# Reading a Nanobody Interface on a Helix-Turn-Helix Protein

The target is a helix-turn-helix XRE-family-like protein, and the sequence used here may be only one domain of it. Proteins of this family typically bind DNA.

Target sequence: MNKRKSCVTYLYQDSLARRMKELGVSRSELATMTGLSPCTILTACNGRPVSVRTIAKILEHLQVDPSEEDDYWGIDPV

The site lies mostly near the target's C-terminal end. An acidic helical stretch holds E69, D70 and D71, and just beyond it a strand runs through W73, G74, I75, D76 and P77. C7 and Y10, on another strand, complete the surface. It therefore offers a binder both negative charge and greasy or aromatic patches.

The binder is a nanobody of 113 residues, numbered sequentially.

Starting binder: DVQLVESGGGLVQPGGSLRLSCAASESISSFKLMAWYRQGPGEQRELVAVIRSGGETKYADSVKGRFTISRDNAKNMVYLLMSNLRPEDTAVYYCNRGIYEPWGQGTQVTVSS

The two are predicted to dock like this:
């Protein structure tokens, strides 16, 4: 039953910025840590649509506790 | 593990209205997002409406202006008020706090003359 909906997913800018500041991680360092392109990191950090896989990878490398992930990303209908 | 139970579906004529309810087993006040989805016969589940903890709502273009999502934190309830219903709104409707499994049984809405 794994079905994708007509929707977009994104990271909340304020939550992401706060976590990066807590860890002292720049956008460039985040790209290196995750292996994602700088373009993808910029898109994510600006709150623009990115895939769930991209979100998961970023949150993993920012050591976000699984119980707190709901505070970091959202979903909107298209 | 939050349990979400949908109710309020039924058979309604085109142009009619229904209000769906989603009862949560835990407090929903801390959830950043609650959502309604629907799945028509032979179709993929689609996101219909979301409501954020701050009260912001968004809707799929297909239901914009006809459906209203709301929440009542004191009662641990999320609602979907559906107006001016059309046959293409026929589906099983589900609520969720994101896209997390497991999904509830949903509530059937059938719009037919």
């Amino acid at each position: 039953m794994n079905k994708r909906k007509s929707c977009v997913t994104y990271l909340y800018q304020d939550s992401l910025a706060r976590r990066m500041k807590e860890l002292g991680v720049s956008r460039s360092e985040l790209a290196t840590m995750t292996g994602l392109s700088p373009c993808t990191i910029l898109t994510a950090c600006n709150g623009r649509p990115v895939s769930v896989r991209t979100i998961a990878k970023i949150l993993e490398h920012l050591q976000v506790d699984p119980s707190e992930e709901d505070d970091y990303w959202g979903i909107d209908p298209v | 593990d939050v349990q979400l139970v949908e109710s309020g579906g039924g058979l309604v004529q085109p142009g009619g209205s229904l209000r769906l309810s989603c009862a949560a087993s835990e407090s929903i006040s801390s959830f950043k997002l609650m959502a309604w989805y629907r799945q028509g016969p032979g179709e993929q589940r689609e996101l219909v409406a979301v409501i954020r903890s701050g009260g912001e709502t968004k809707y799929a273009d297909s239901v914009k202006g006809r459906f209203t999502i709301s929440r009542d934190n004191a009662k641990n309830m999320v609602y979907l008020l559906m107006s001016n219903l059309r046959p293409e709104d026929t589906a099983v409707y589900y609520c969720n706090r994101g896209i997390y499994e497991p999904w509830g049984q949903g509530t059937q809405v059938t719009v037919s003359s």

In the starting model, the binder's CDR1 places K32 against the target's D71 and L33 against I75. Framework residue L47 covers C7, I75, D76 and P77. In CDR2, V50 meets P77, R52 hydrogen-bonds to Y10 and to the backbone of I75 and forms a salt bridge with D76, and K58 lies along D76 and P77 with its own salt bridge to D76. In CDR3, R97 pairs with D70, and Y100 rests on D70.

Structures and binding effects in this document are computational inferences, not observations, and whether any of these designs really binds is unknown. Each round applies its substitutions to the running best, which at first is the starting binder.

## CDR2 and its neighbors

Round 1 combines V50->Y in CDR2 with Y100->K in CDR3. V50 sits against the target's P77, and Y100 against D70. It is through these two substitutions that the binder is modified, and its predicted affinity for the target falls steeply. The running best is unchanged. Neither new side chain is placed reliably, so the contacts offer no explanation, and the two effects cannot be separated.

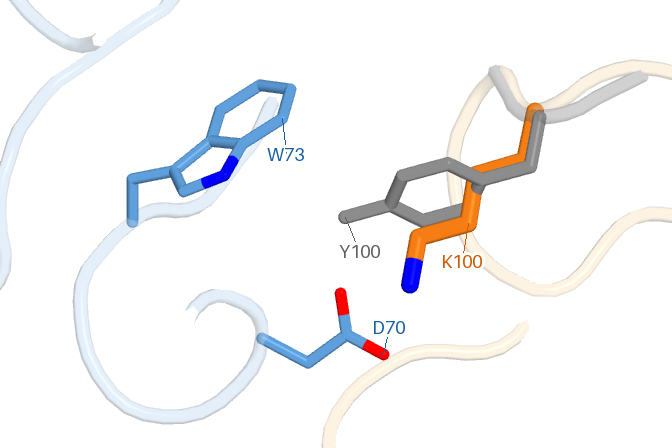
Close-up of Y100->K laid onto the earlier design's pose, with the old side chain gray, the new one orange, and the target's D70 and W73 blue. Each close-up shows one of several predicted models, with close polar atoms joined by dashes; the text counts only contacts that most of the models share.

Round 2 pairs L33->D in CDR1 with V50->T in CDR2. L33 touches the target's I75, and V50 touches P77. If the binder is edited in this way, it is expected to bind the target less strongly, and the substitutions are dropped. The new contacts are again too uncertain to read. Both changes put polar side chains where greasy ones met I75 and P77, which may be part of the cause.

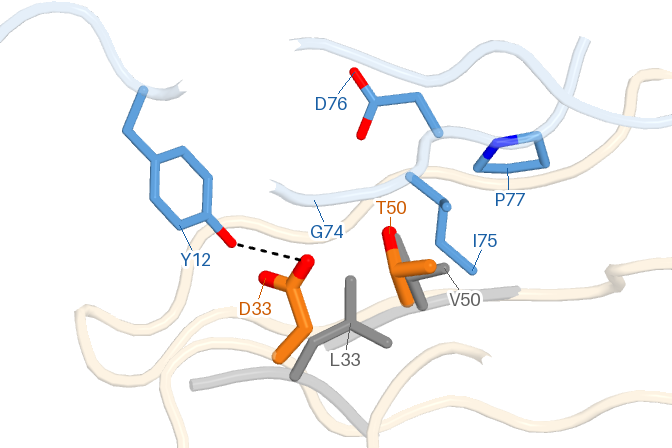
Close-up of L33->D and V50->T, with the target's Y12, G74, I75, D76 and P77.

Round 3 makes Y59->F in CDR2, removing a hydroxyl from a residue that only grazes the target's P77. Where this substitution is made, the binder's predicted affinity is preserved, and the running best stays as it was. F59 keeps the same light touch, suggesting that the hydroxyl matters little here. The model also shows K32 pairing with D14 and Y100 hydrogen-bonding to W73, without a clear benefit.

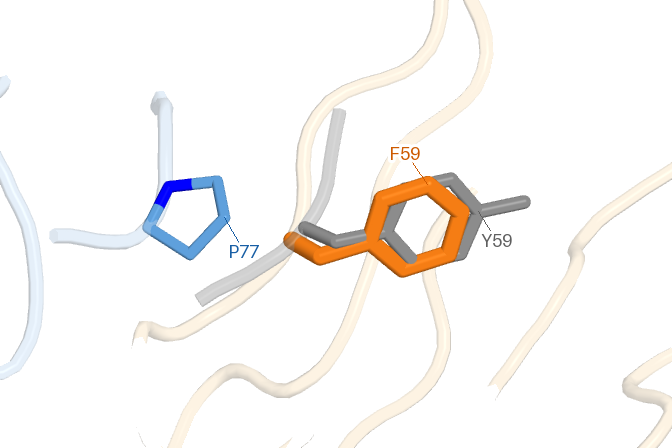
Close-up of Y59->F, with the target's P77.

Round 4 changes two adjacent CDR2 residues, S53->R and G54->S. Neither original residue has a lasting contact with the target. It is through this pair that the binder is modified, and its predicted affinity for the target holds steady; the pair is not carried forward. R53 and S54 find no lasting partner either, which fits the flat result.

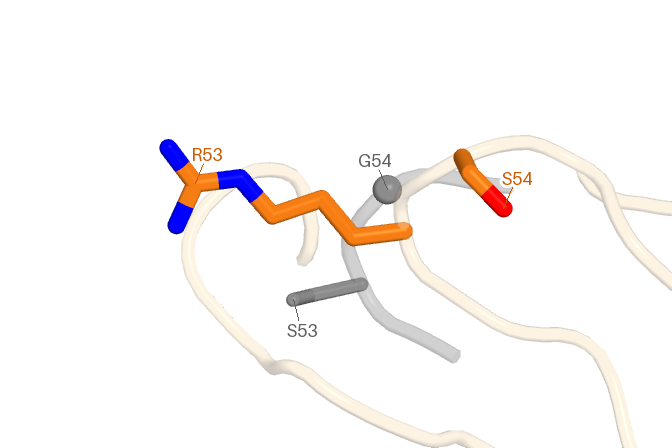
Close-up of S53->R and G54->S, where no target residue is close enough to be drawn.

## CDR1 and the K58 position

Round 5 joins K32->Y in CDR1, K58->I in CDR2 and I99->L in CDR3. K32 lies against the target's D71, K58 contacts P77 and forms a salt bridge with D76, and I99 lightly touches W73. If the binder takes on all three, it is predicted to bind the target much less strongly, and the running best stands. No new contact is dependable. Two positive charges facing an acidic surface are gone, a plausible factor, though the three effects remain entangled.

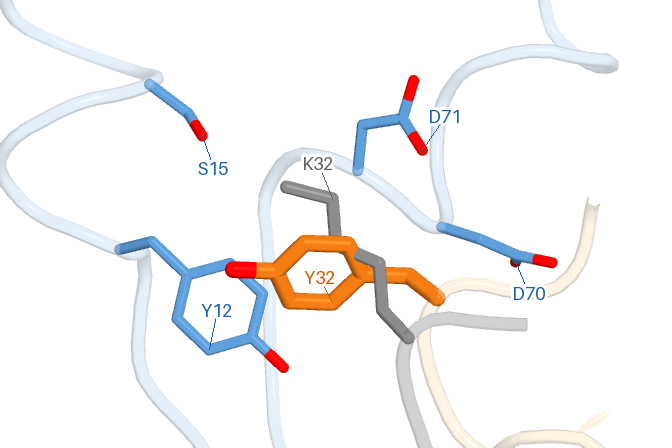
Close-up of K32->Y, with the target's Y12, S15, D70 and D71.

Round 6 takes K58->T alone, at the CDR2 residue that rests on the target's D76 and P77 and forms a salt bridge with D76. Where this substitution is made, the binder's modelled affinity slips, and K58 is kept. T58 still reaches both residues, with a hydrogen bond to D76, but it is neutral and cannot form the salt bridge. That lost charge pairing is the likely reason. New contacts from L47's backbone to S6 and from Y100 to W73 do not make up for it.

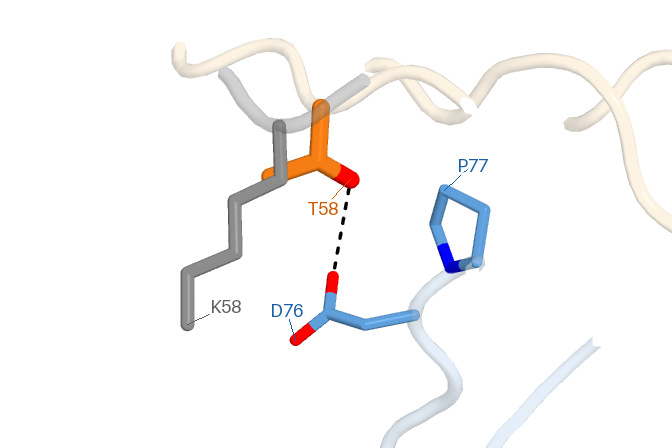
Close-up of K58->T, with the target's D76 and P77.

Round 7 groups K32->L in CDR1 with R52->Y and Y59->F in CDR2. K32 meets the target's D71; R52 hydrogen-bonds to Y10 and the backbone of I75 and forms a salt bridge with D76; Y59 brushes P77. It is through these three substitutions that the binder is modified, and its predicted affinity for the target drops heavily. None is kept. The new side chains have no trustworthy placement. The loss of two positive charges near acidic residues may contribute, but the trio does not show how much.

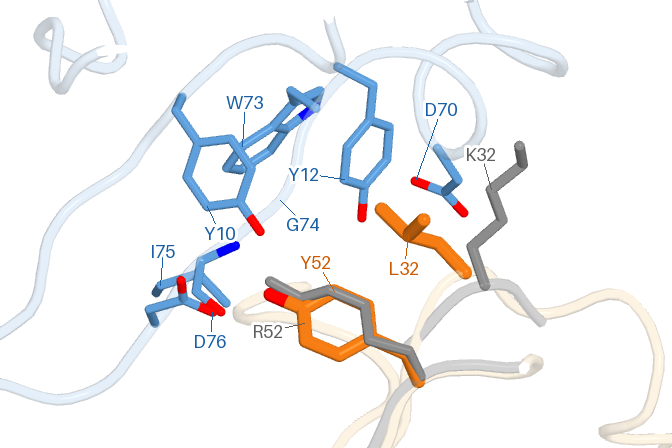
Close-up of R52->Y and K32->L laid onto the earlier design's pose, with the target's Y10, Y12, D70, W73, G74, I75 and D76.

Round 8 makes K32->R in CDR1, exchanging one positively charged residue for another where K32 lies against the target's D71. If the binder is edited this way, it is predicted to bind the target more strongly, so R32 enters the running best. R32 now rests on Y12, forms a salt bridge with D14, and hydrogen-bonds to S15 and to the backbone of D71. This wider set of polar and charged partners probably helps. Y100 also gains a hydrogen bond to W73, while L47 gives up its contact with C7.

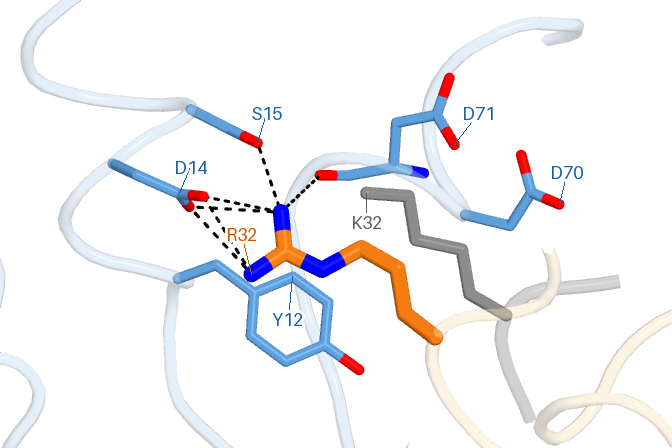
Close-up of K32->R, with the target's Y12, D14, S15, D70 and D71.

## The CDR3 tip and the middle of the site

Round 9 combines Y59->Q in CDR2 with Y100->R in CDR3. Y59 grazes the target's P77; Y100 touches D70 and W73 and hydrogen-bonds to W73. Where both substitutions are made, the binder's predicted affinity climbs, and both join the running best. Q59 still only skims P77, while R100 forms a salt bridge with D70. A positive charge beside an acidic residue is a reasonable explanation, but the pair leaves each share unknown. Elsewhere, D61 meets V78, and R97 now contacts D70 and pairs with D71.

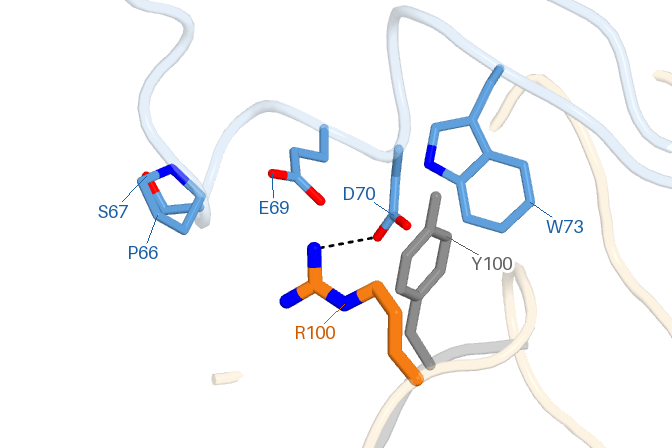
Close-up of Y100->R, with the target's P66, S67, E69, D70 and W73.

Round 10 sets L33->V in CDR1 beside Q59->F in CDR2. L33 has light contact with the target's Y12 and I75, and Q59 with P77. It is through this pair that the binder is modified, and its predicted affinity for the target falls; L33 and Q59 remain. V33 keeps only the faint touch on Y12, and F59 still skims P77. The smaller valine may fill its place less well, though the pair does not isolate it. L47 regains C7, but D61 loses V78 and R97 loses its salt bridge with D71.

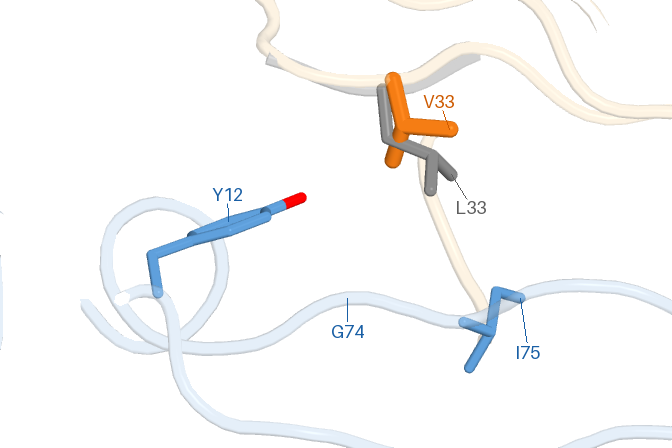
Close-up of L33->V, with the target's Y12, G74 and I75.

Round 11 returns to CDR2 with K58->E, where K58 contacts the target's P77 and forms a salt bridge with D76. If the binder carries this substitution, it is expected to bind the target far less strongly, and K58 stays. E58 cannot be placed with any certainty. Its negative charge would face the like charge of D76, so repulsion is a likely cause.

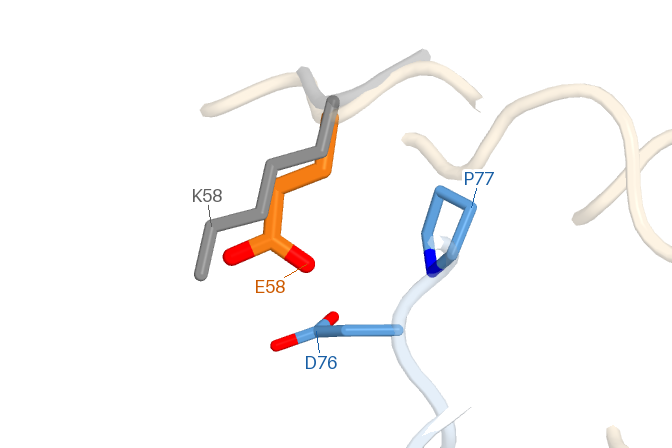
Close-up of K58->E laid onto the earlier design's pose, with the target's D76 and P77.

Round 12 links L33->I in CDR1 with R52->M in CDR2. L33 lightly touches the target's Y12 and I75; R52 hydrogen-bonds to Y10 and the backbone of I75 and forms a salt bridge with D76. Where the two are made together, the binder's predicted affinity slips badly, and neither is kept. The new contacts are unclear. Methionine has no charge to offer D76, which may explain much of the loss, but L33->I cannot be ruled out.

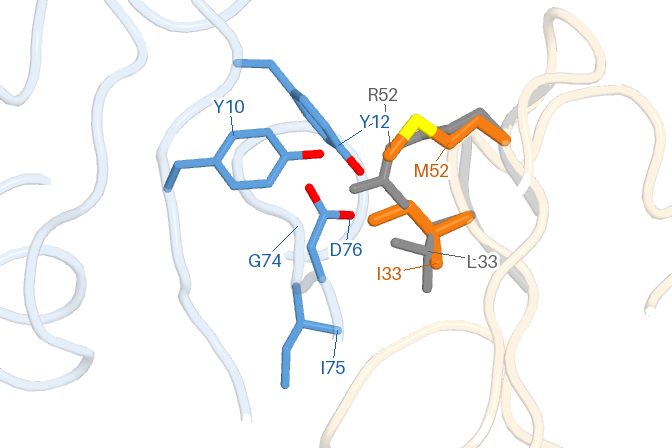
Close-up of L33->I and R52->M laid onto the earlier design's pose, with the target's Y10, Y12, G74, I75 and D76.

## The charged rim

Round 13 makes R32->K in CDR1, restoring the starting residue. R32 rests on the target's Y12, forms a salt bridge with D14 and hydrogen-bonds to S15. It is through this substitution that the binder is modified, and its predicted affinity for the target holds steady; R32 remains in the running best. K32 keeps Y12 and the salt bridge with D14 but loses S15, and D61 loses its contact with V78. The retained positive charge probably accounts for the tolerance.

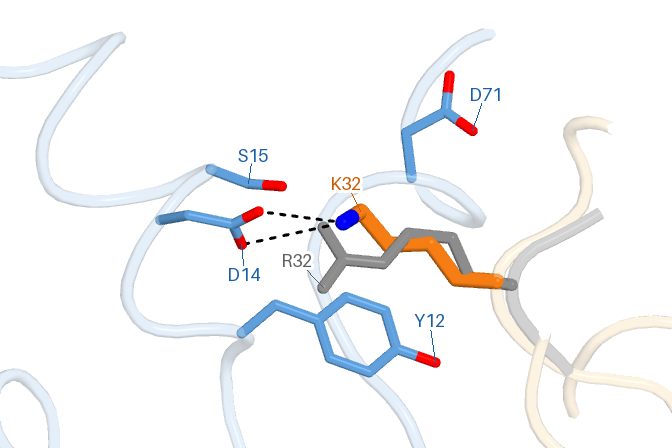
Close-up of R32->K, with the target's Y12, D14, S15 and D71.

Round 14 makes K58->Y in CDR2, again where K58 lies on the target's D76 and P77 and forms a salt bridge with D76. If the binder is edited by this substitution, it is predicted to bind the target much less strongly, and it is set aside. The binder settles in a different pose, with Y58 against C7, I75 and P77. The aromatic ring finds greasy partners but brings no charge to D76, a likely part of the loss.

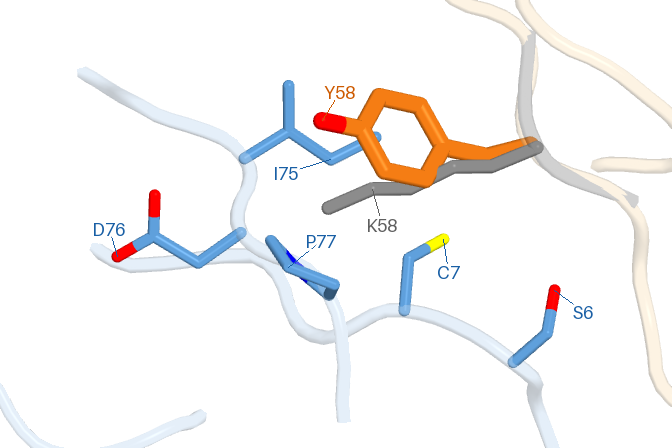
Close-up of K58->Y with the old binder laid onto the new pose, and the target's S6, C7, I75, D76 and P77.

Round 15 makes R97->K in CDR3, where R97 contacts the target's D70 and forms salt bridges with D70 and D71. Where this substitution is made, the binder's modelled affinity is preserved, and the running best keeps R97. K97 holds on to D70 but no longer pairs with D71. Keeping a positive charge beside D70 appears to be enough.

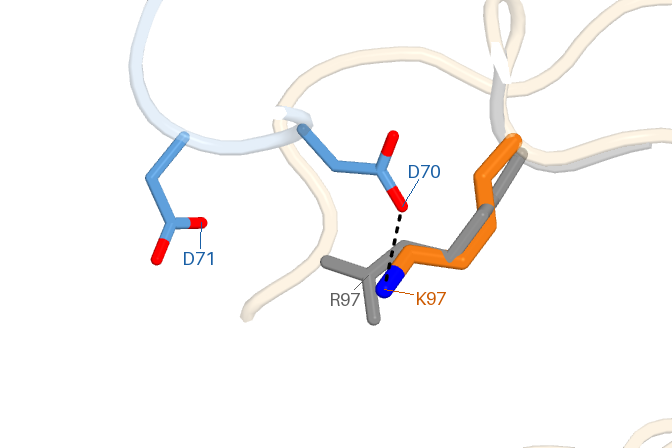
Close-up of R97->K, with the target's D70 and D71.

## The CDR2 floor, CDR1 and CDR3

Round 16 makes V50->P in CDR2, at the residue resting on the target's P77. It is through this substitution that the binder is modified, and its predicted affinity for the target falls, so V50 stays. P50 still touches P77, so the local contact does not explain the result. The changes lie elsewhere: D61 loses its contact and backbone hydrogen bond with V78, and R97 loses its salt bridge with D71.

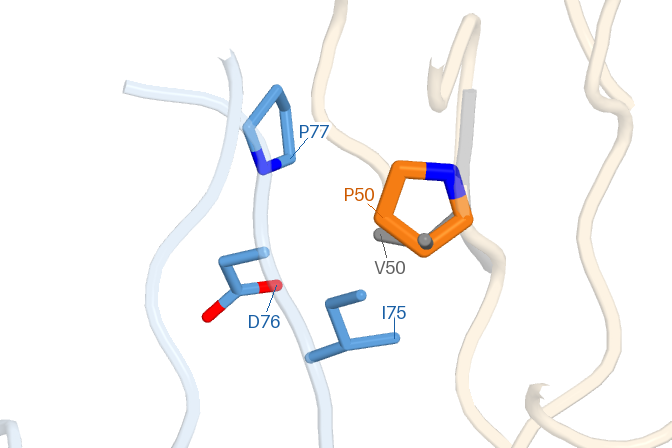
Close-up of V50->P, with the target's I75, D76 and P77.

Round 17 makes R52->Y on its own in CDR2. R52 hydrogen-bonds to the target's Y10 and the backbone of I75 and forms a salt bridge with D76. If the binder is edited this way, it is expected to bind the target less strongly, and R52 remains. Y52 hydrogen-bonds to Y10, D76 and the backbone of I75, so every partner is still reached. What is missing is the positive charge facing D76, the likeliest reason for the loss.

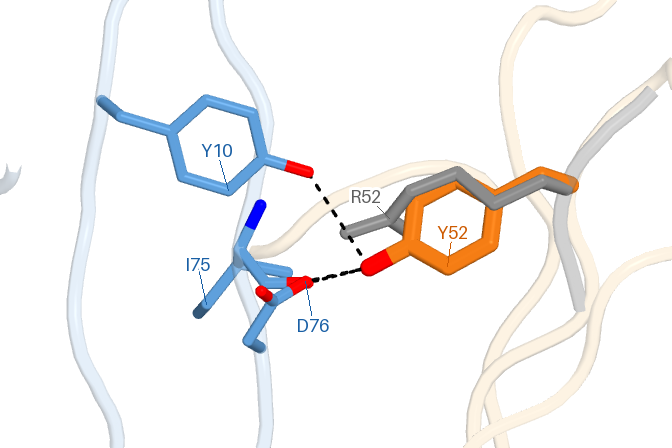
Close-up of R52->Y, with the target's Y10, I75 and D76.

Round 18 brings together R32->K and L33->V in CDR1 and K58->R in CDR2. R32 contacts the target's Y12, D14 and S15; L33 lightly touches Y12 and I75; K58 rests on D76 and P77 and pairs with D76. Where all three are made, the binder's predicted affinity slips, and none is adopted. R58 reproduces K58's contacts, but K32 now lies on Y12 and D71 without the salt bridge to D14, and V33 has no lasting contact. R97 also loses D71. Weaker CDR1 contacts may be responsible, though the substitutions are not separated.

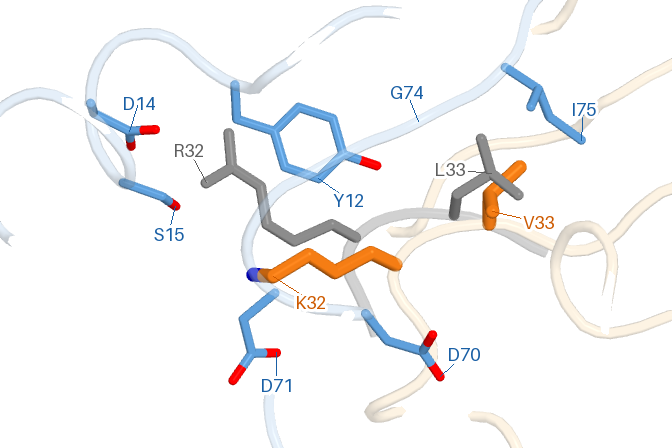
Close-up of R32->K and L33->V, with the target's Y12, D14, S15, D70, D71, G74 and I75.

Round 19 combines R32->K in CDR1 with I99->S and E101->G in CDR3. R32 contacts the target's Y12, D14 and S15, I99 rests on W73, and E101 has no lasting contact. It is through these three substitutions that the binder is modified, and its predicted affinity for the target rises; all three enter the running best. K32 keeps Y12 and D14, S99 still meets W73, and G101 touches nothing lasting. R52 now also rests on Y10, while R100 exchanges D70 for a salt bridge with E69. Removing E101's negative charge near an acidic surface may help, but the combination does not prove it.

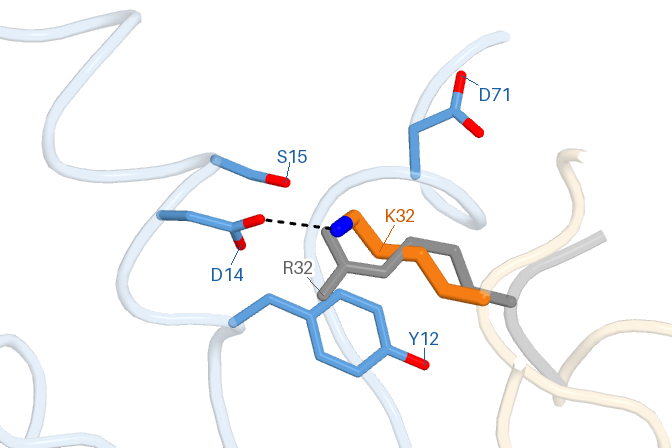
Close-up of R32->K, with the target's Y12, D14, S15 and D71.

The last running best is the best design overall, and its predicted affinity is far above that of the starting binder. It differs from the start by Y59->Q, I99->S, Y100->R and E101->G; position 32 is lysine once more. Its modelled interface carries moderate confidence.

Final binder: DVQLVESGGGLVQPGGSLRLSCAASESISSFKLMAWYRQGPGEQRELVAVIRSGGETKQADSVKGRFTISRDNAKNMVYLLMSNLRPEDTAVYYCNRGSRGPWGQGTQVTVSS

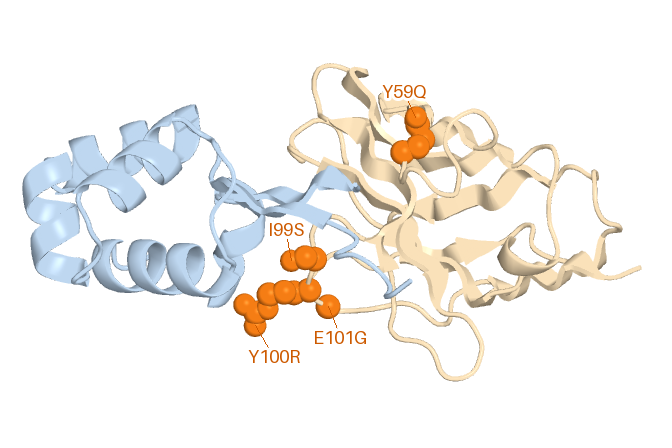
The whole final complex, with the target pale blue, the binder pale orange, and the side chains that differ from the start shown as orange spheres.

## What this target wants from a binder

The predictions favor positive charge set against the target's acidic residues. The clearest case is binder position 58, facing D76 and P77. Lysine is favored there, while threonine, tyrosine and glutamate each cost predicted affinity on their own, the last two heavily. Arginine keeps the contacts but appears only in a losing combination, so its own effect is open. At position 52, arginine is favored beside D76 and Y10: tyrosine alone is worse even though it reaches the same partners, and methionine appears only in a poor pair.

Position 32 also favors a positive side chain, near Y12 and D14. Arginine improves on lysine in the early background, yet the two are equivalent later. Tyrosine and leucine occur there only within strongly losing groups. Position 97 accepts either arginine or lysine beside D70.

At position 100, arginine belongs to a winning pair and can reach D70 or E69. Lysine there appears only alongside V50->Y in a strongly losing pair, so it is not settled whether any positive residue would serve.

The greasy part of the interface calls for restraint. Valine is favored at position 50 against P77, since proline alone is worse and tyrosine and threonine fail in company. Leucine is the safer choice at position 33, although its replacements were never made alone. L47, never varied, covers I75, D76 and P77 in the final model.

Position 59 tolerates phenylalanine in place of tyrosine, and glutamine there is part of a gain. Serine at 99 and glycine at 101 also belong to a gain, with their separate shares unknown. Above all, the predictions advise against placing negative charge opposite D76, or giving up the positive charges at 52 and 58, even when the replacement can still touch the same residues.